User: What surface does this nanobody cover on its target, a RES domain-containing protein from Photobacterium?

Target: MITNLFRASPEIYLNNLDGKGGSYANGARWNPAGYPIVYLASSASTALLEMANYIPHPELVPDNYRLGRYEIPTNLIDTYDKSKLPKNWDEYPHPQSTQQIGKAWLDNGSNVALRLPSSAVPGGYDDIVIFNPCHPKAGELKFIEALPLAYSSRMFSGLSKD

Starting binder: QVQLQESGGGLVQAGGSLRLSCAASGRTSSIYAMGWFRQAPGKEREFVTAIRWESGLTNYADSVKGRFTISRDNAKNTAYLQMNSLKPEDTAVYYCAGSGRYFSVREEKYDYWGQGTQVTVSS

Structure prediction before any mutation:
């Protein structure tokens, strides 16, 4: 069984899965700085919503951004028990509590990927997936295609009436 | 419309090298990505490698990583496949393919196809 995963990023980085980008350099919600990691989304729409946290308008999206699609065997993805989430998991800026969850999971090394809630969707009803590039089976995550980024100005046409 | 023509196929001993070329003609400004697929006798056609024309982003099938290198020369509208450390299982007809919109490992995303060139690797 195969699961599709997604990421919006500059095109030249889509097939770089070494986990040593910005999240590695600066930390992010689910990892402290210095931990190789790749953040992916469980759907194309969630990937676009995650990007919107950094790029809030289509006109700000650099021309070199693309939507990457990846495939991974479903059994290589663990699912985090959402009943154990800290109450502040979705705060902005991100709390240390979620970083410690991801750090512990990376240190354990039990699987290739971990499904976690996306803070871009209230209530955690959509998921992101963090990927451990240091896992012995990391090569099972395959880059399949780069797609045009559909971040349409139509999504913002209602805002122009404010 | 884009026309694609492969060249450089032939017979080579295991461990040897070949370089395939794919020359594009016609409306080449519409090329978004170029790729190589191969089909061995009795098998389905499979992805080998692709290159995103403008950016140079590449993808490789696991079976060829480290041995094959795709490149392109935009001025000549030509893609190249350098095949090193060839094995008998690399024996196949190699097809060049072009896409106007997608960079993908999936053959149905490719709009333009060459006729194929035979590569035979003997033991």
């Amino acid at each position: 069984m195969i699961t599709n995963l997604f990421r919006a990023s500059p095109e030249i980085y889509l097939n770089n899965l070494d986990g040593k980008g910005g999240s590695y350099a600066n930390g992010a919600r689910w990892n402290p700085a210095g931990y190789p990691i790749v953040y992916l989304a469980s759907s194309a729409s969630t990937a676009l919503l995650e990007m919107a946290n950094y790029i809030p308008h289509p006109e700000l999206v650099p021309d070199n951004y693309r939507l990457g699609r990846y495939e991974i065997p479903t059994n290589l993805i663990d699912t985090y028990d959402k009943s154990k989430l800290p109450k502040n998991w979705d705060e902005y800026p991100h709390p240390q509590s979620t970083q410690q969850i991801g750090k512990a999971w990376l240190d354990n090394g039990s699987n290739v990927a971990l499904r976690l809630p996306s803070s871009a969707v209230p209530g955690g009803y959509d998921d992101i997936v963090i990927f451990n590039p240091c896992h012995p089976k990391a090569g099972e995550l395959k880059f399949i295609e780069a797609l045009p980024l559909a971040y349409s100005s139509r999504m913002f046409s209602g805002l122009s009436k404010d | 419309q884009v026309q694609l023509q492969e060249s450089g196929g032939g017979l080579v001993q295991a461990g040897g090298s070949l370089r395939l070329s794919c020359a594009a003609s016609g409306r080449t400004s519409s090329i978004y990505a170029m790729g190589w697929f191969r089909q061995a006798p009795g098998k389905e056609r499979e992805f080998v490698t692709a290159i995103r024309w403008e950016s140079g982003l590449t993808n490789y099938a696991d079976s060829v990583k480290g041995r094959f290198t795709i490149s392109r020369d935009n001025a000549k509208n030509t893609a190249y496949l350098q095949m090193n450390s060839l094995k008998p299982e690399d024996t196949a007809v190699y097809y060049c393919a072009g896409s106007g919109r997608y960079f993908s490992v999936r053959e149905e995303k490719y709009d333009y196809w060459g006729q194929g060139t035979q590569v035979t690797v003997s033991s």

Model: It covers a strand running from target Lys142 to Leu147, and a neighboring patch around target Glu11, Asn15 and Arg66. The binder's CDR3 loop pairs with the strand backbone to backbone, while CDR2 lies over the patch. Numbering is sequential along each chain and follows no antibody scheme. All structures and binding effects here are computed predictions, not experimental findings.

User: Binder Phe103 in CDR3 rests against target Phe143 and Ala146, sharing a backbone hydrogen bond with the latter. Could tyrosine in place of Phe103 boost binding?

Model: No, it is predicted to reduce binding. Tyrosine keeps both interactions with target Ala146 but loses the packing against Phe143. The added hydroxyl probably suits this nonpolar spot poorly.

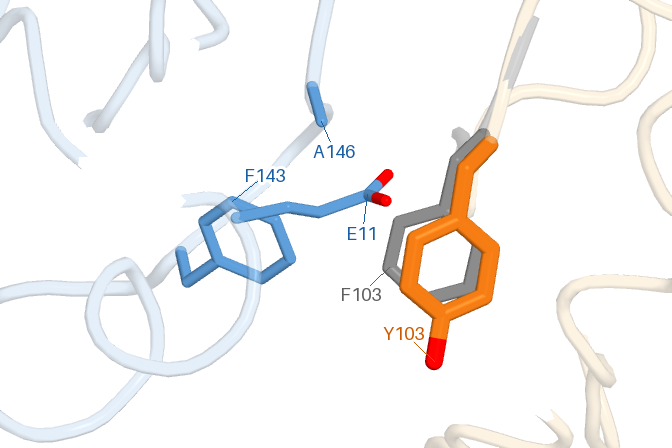
Tyrosine (orange) in place of binder Phe103 (gray), with target Glu11, Phe143 and Ala146 in blue. The close-ups each come from a single predicted structure, whose polar contacts are dashed; the discussion ignores those that don't recur across predictions.

User: Binder Ser55 in CDR2 hydrogen-bonds to target Glu11. With arginine in its place, should we expect an improvement?

Model: No, expect no meaningful change. Arginine only grazes target Glu11 and Asn64, while binder Tyr32 settles against target Arg66. The serine's hydrogen bond appears dispensable.

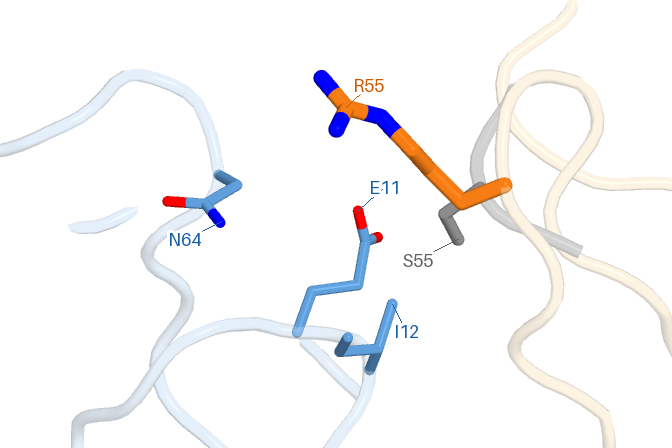
Arginine in place of binder Ser55, with target Glu11, Ile12 and Asn64.

User: Binder Lys109 in CDR3 just brushes target Glu145. Would glutamate in its place hurt binding?

Model: Yes, it's predicted to hurt. The edit puts a negative charge beside target Glu145, and repulsion likely outweighs a new contact between binder Tyr102 and target Pro148.

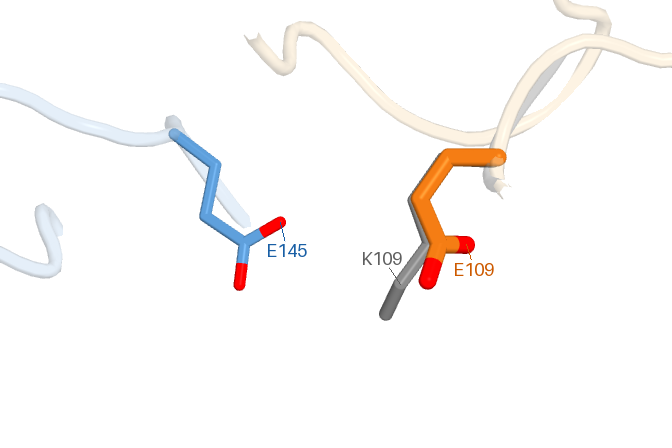
Glutamate in place of binder Lys109, with target Glu145.

User: Binder Tyr32 in CDR1 hydrogen-bonds to target Arg66, and binder Leu57 in CDR2 lies against target Glu11 and Phe143. Is binding better with serine in place of both, or not?

Model: It's predicted to be far worse. This candidate has no reliably modelled binding arrangement, so its contacts are unknown. Two small polar side chains may leave too little surface to bury, but neither edit can be singled out.

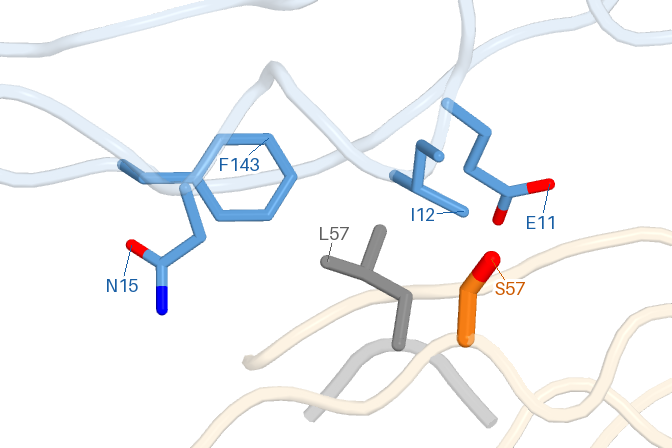
Serine in place of binder Leu57, with target Glu11, Ile12, Asn15 and Phe143.

User: Binder Tyr102 in CDR3 leans on target Leu147. Does binding survive phenylalanine in its place intact?

Model: Yes, predicted binding is about the same. Phenylalanine still meets target Leu147, suggesting that the ring makes this contact without help from the hydroxyl.

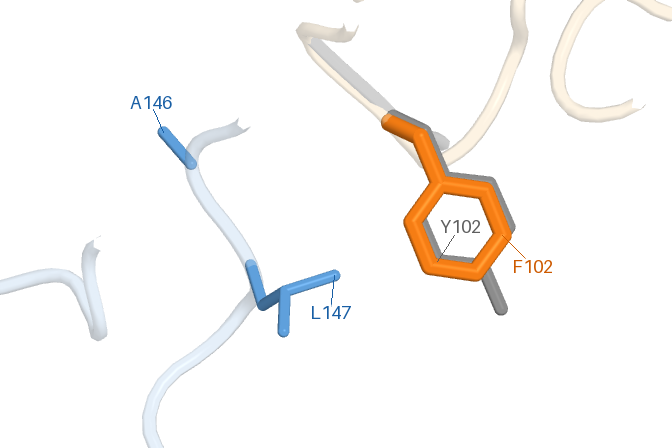
Phenylalanine in place of binder Tyr102, with target Ala146 and Leu147.

User: Binder Val105 in CDR3 sits against target Ile144, and their backbones hydrogen-bond. Could tyrosine in place of Val105 boost binding?

Model: No, a large loss is predicted, and the binder can no longer be placed with confidence. A bulky ring probably cannot fit where the two backbones must come close enough to pair.

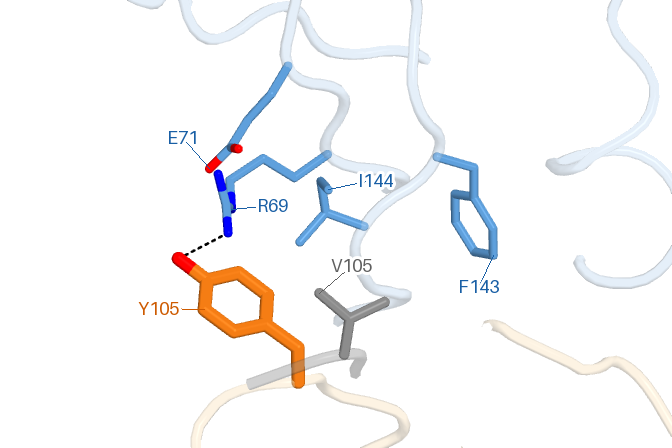
Tyrosine in place of binder Val105, with target Arg69, Glu71, Phe143 and Ile144.

User: Binder Thr58 in CDR2 hydrogen-bonds through its backbone to target Asn15. If we introduce glutamine there, plus histidine in place of Val105 against target Ile144, should we expect an improvement?

Model: No, expect a steep decline, with no dependable complex to inspect. Another ring at binder position 105 is a plausible cause, given the tyrosine result, though the glutamine may contribute.

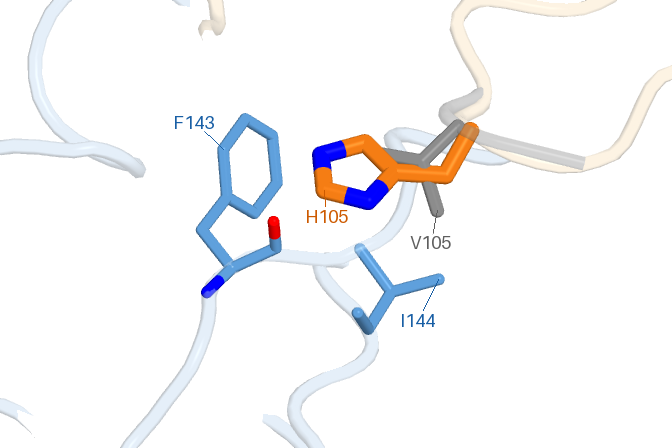
Histidine in place of binder Val105, with target Phe143 and Ile144.

User: Would phenylalanine in place of binder Tyr32, which hydrogen-bonds to target Arg66, hurt how the binder sticks?

Model: No, no real effect is predicted. The hydrogen bond disappears and the ring only skims target Glu11 and Arg66, so that bond seems to add little.

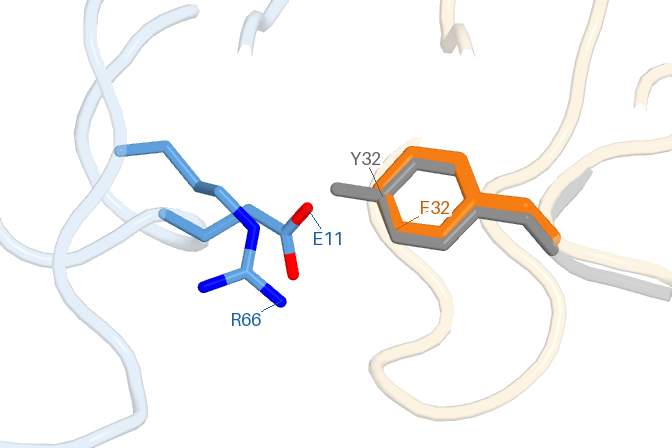
Phenylalanine in place of binder Tyr32, with target Glu11 and Arg66.

User: Binder Arg52 in CDR2 presses against target Glu11 and forms a salt bridge with it, while lying near target Arg66. Is binding better with isoleucine in place of Arg52, or not?

Model: Better, yes, by prediction, and this candidate replaces the starting design as the running best. Isoleucine still touches target Glu11. Binder Tyr32, Ser55 and Tyr102 gain packing against target Arg66, Glu11 and Pro148 respectively, while binder Leu57 leaves Glu11. Removing a long, positive side chain from beside target Arg66 is probably worth more than the lost salt bridge.

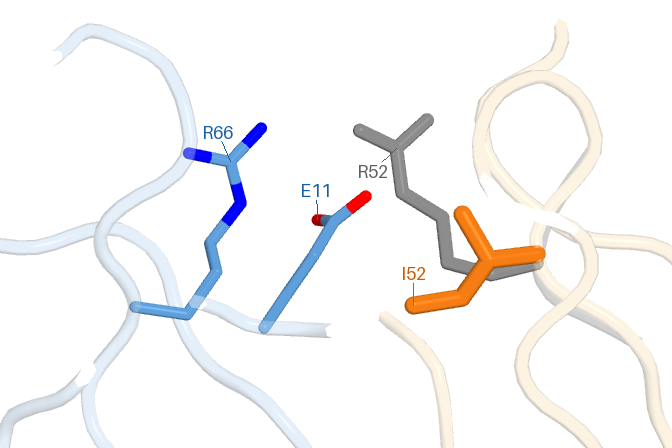
Isoleucine in place of binder Arg52, with target Glu11 and Arg66.

User: Binder Glu54 in CDR2 has no lasting contact with the target. Does binding survive arginine in its place?

Model: Yes, it's predicted to hold level. Arginine forms a salt bridge with target Glu11 but also approaches target Arg66, so attraction and repulsion may cancel.

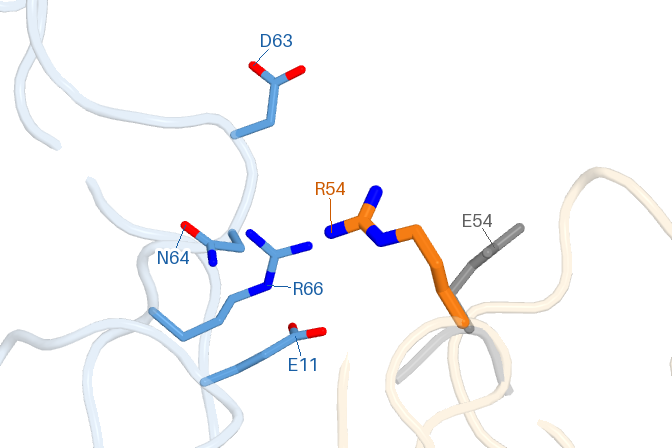
Arginine in place of binder Glu54, with target Glu11, Asp63, Asn64 and Arg66.

User: Binder Leu57 now touches target Ile12 and Phe143. Could methionine in its place boost binding?

Model: No, predicted binding stays level. Methionine keeps both contacts and also reaches target Glu11. Either hydrophobic side chain seems able to cover this patch.

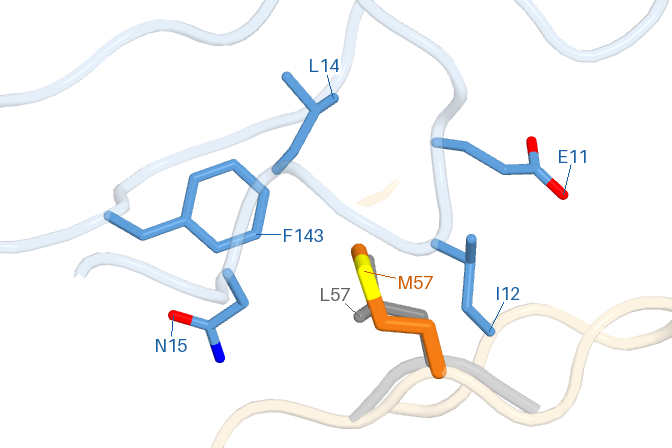
Methionine in place of binder Leu57, with target Glu11, Ile12, Leu14, Asn15 and Phe143.

User: Binder Gly56 in CDR2 has no consistent target partner, and binder Lys109 now forms a salt bridge with target Glu145. With aspartate in place of Gly56 and alanine in place of Lys109, should we expect an improvement?

Model: No, expect a decline. Neither new residue holds a target contact. The lost salt bridge could matter, or CDR2 could need glycine's backbone freedom, and this candidate alone cannot separate the two.

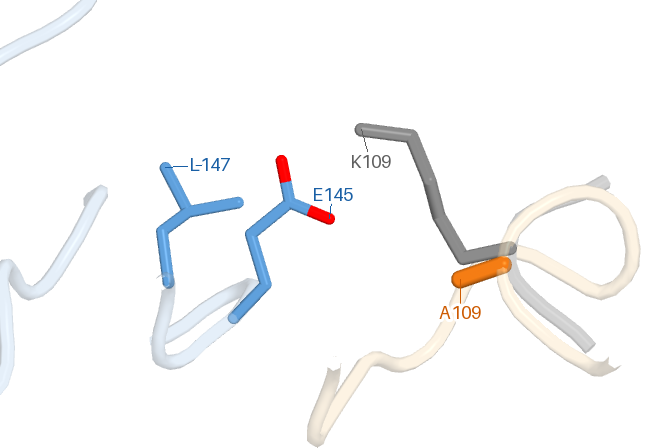
Alanine in place of binder Lys109, with target Glu145 and Leu147.

User: Binder Ile52 rests on target Glu11. Would serine in its place hurt binding?

Model: No, it's actually predicted to help, and serine is carried into the running best. It hydrogen-bonds to target Glu11, while binder Leu57 gains contact with target Glu11 and Asn15, and binder Arg106 with target Ile144. A small, neutral hydrogen-bond donor likely satisfies the glutamate without repelling target Arg66, and may let the loop settle closer.

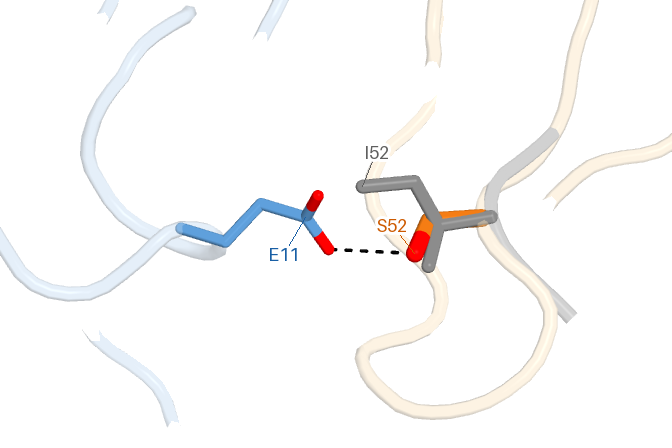
Serine in place of binder Ile52, with target Glu11.

User: Binder Tyr102 now covers target Leu147 and Pro148. Is binding better with phenylalanine in its place in this setting, or not?

Model: Not better; it's predicted to be unchanged. Both contacts persist, again suggesting that the hydroxyl is optional against these nonpolar residues.

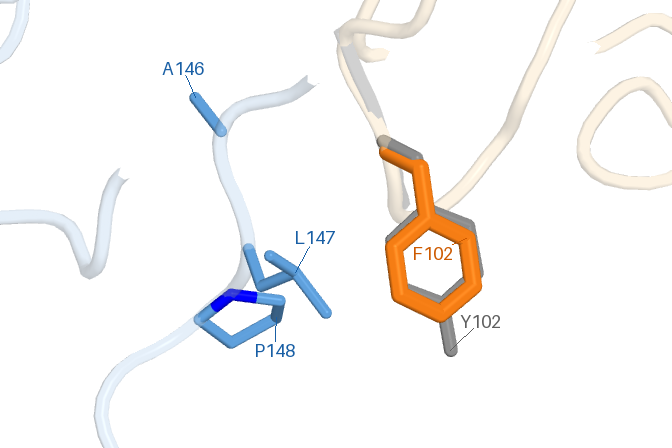
Phenylalanine in place of binder Tyr102, with target Ala146, Leu147 and Pro148.

User: Binder Lys109 still pairs with target Glu145. Does binding survive alanine in place of Lys109 as a lone edit?

Model: Yes, it's predicted to stay intact, although alanine makes no stable contact. The salt bridge appears expendable. That points to the aspartate at binder position 56 as the trouble in the earlier pair, though position 52 also differs between these candidates.

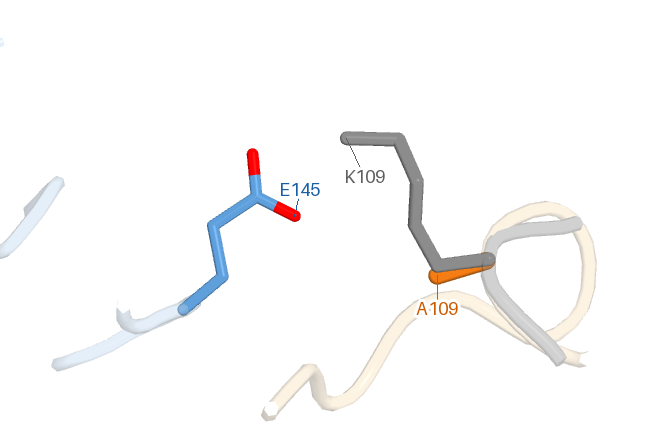
Alanine in place of binder Lys109, with target Glu145.

User: Binder Val105 retains its packing and backbone bond with target Ile144. Could threonine in its place boost binding?

Model: No, binding is expected to stay level. Threonine preserves both interactions and adds a hydrogen bond to the backbone of target Ile144. Its valine-like shape probably fits where rings do not, while the extra bond may only repay the cost of taking a hydroxyl out of water.

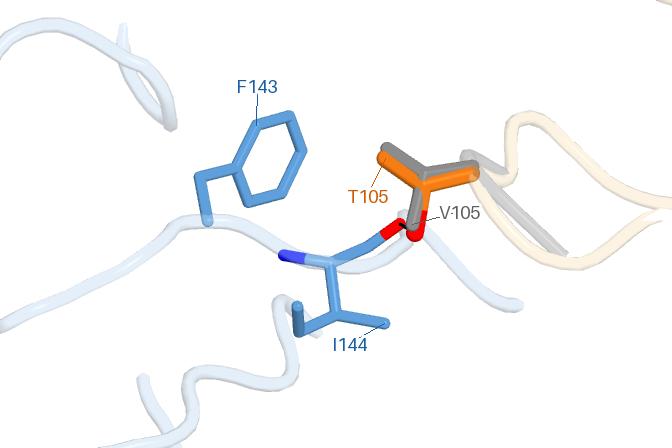
Threonine in place of binder Val105, with target Phe143 and Ile144.

User: Binder Ser55 now both touches and hydrogen-bonds to target Glu11. If we introduce valine in its place, should we expect an improvement?

Model: No, expect no meaningful change. Valine lies against target Glu11 and Ile12. Binder Tyr32 gains packing with target Glu11, while binder Phe103 loses its packing with target Ala146. The new contacts may roughly offset that loss and the missing hydrogen bond.

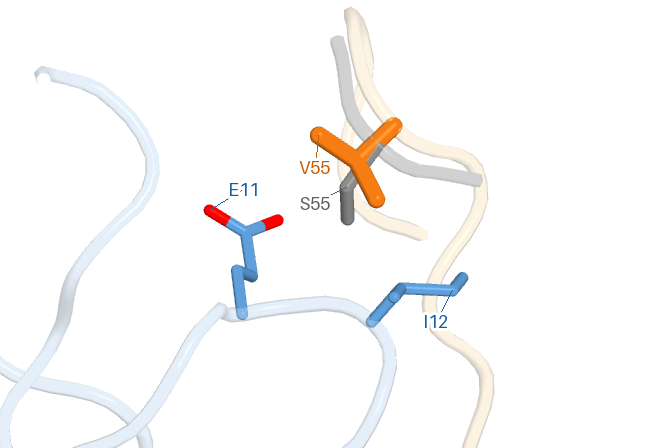
Valine in place of binder Ser55, with target Glu11 and Ile12.

User: Binder Tyr32 now hydrogen-bonds to target Glu11 and Arg66 and leans on the latter, while binder Trp53 in CDR2 has no regular partner. Would lysine in place of Tyr32 with threonine in place of Trp53 hurt binding?

Model: No, the pair is predicted to help, and both edits join the running best. Neither new residue steadily touches the target. Binder Tyr102 spreads onto target Glu145 and Ala146, binder Phe103 loses its packing against Ala146, and binder Glu54 comes near the like-charged target Glu11. These contacts don't clearly explain the gain. The loops may settle differently, but neither edit can take the credit alone.

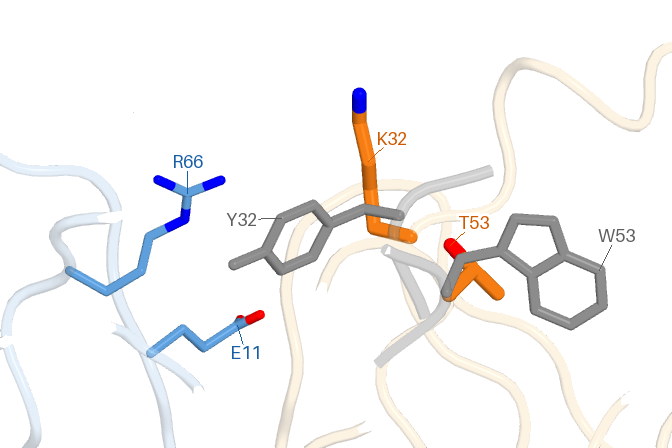
Lysine in place of binder Tyr32 and threonine in place of binder Trp53, with target Glu11 and Arg66.

User: Which design is best overall?

Model: The one with lysine in place of Tyr32, serine in place of Arg52 and threonine in place of Trp53. It is predicted to bind far better than the starting design, with a confidently modelled interface.

Final binder: QVQLQESGGGLVQAGGSLRLSCAASGRTSSIKAMGWFRQAPGKEREFVTAISTESGLTNYADSVKGRFTISRDNAKNTAYLQMNSLKPEDTAVYYCAGSGRYFSVREEKYDYWGQGTQVTVSS

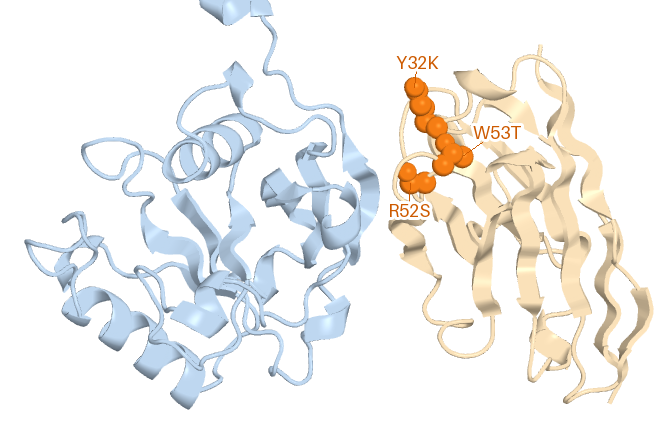
The whole final complex, with the target pale blue, the binder pale orange and the side chains that differ from the start as orange spheres.

User: What does this target want from a binder?

Model: Along the strand, the predictions favor backbone pairing of binder positions 103 and 105 with target Ala146 and Ile144. Position 103 prefers phenylalanine to tyrosine against target Phe143. Position 105 suits compact valine or threonine, and position 102 takes either tyrosine or phenylalanine over target Leu147 and Pro148.

Around target Glu11, they favor a small, neutral hydrogen-bond donor at binder position 52, where serine beats isoleucine and isoleucine beats arginine. Leucine or methionine at binder position 57 covers target Ile12 and Phe143, while position 55 is tolerant. Binder Lys32 and Thr53 are favored as a pair.

The modelled interface also includes hydrogen bonds from binder Thr58 and Asn59 to target Asn15 and from binder Ser104 to target Glu145. Salt bridges join binder Asp62 and Arg106 to target Lys142 and Glu71 respectively. No candidate tests these individually.

The predictions argue against rings at binder position 105, a negative charge at 109, serines at 32 and 57 together, and possibly aspartate at 56. Overall, they favor a close fit and keeping like charges apart at positions 52 and 109 over simply adding salt bridges.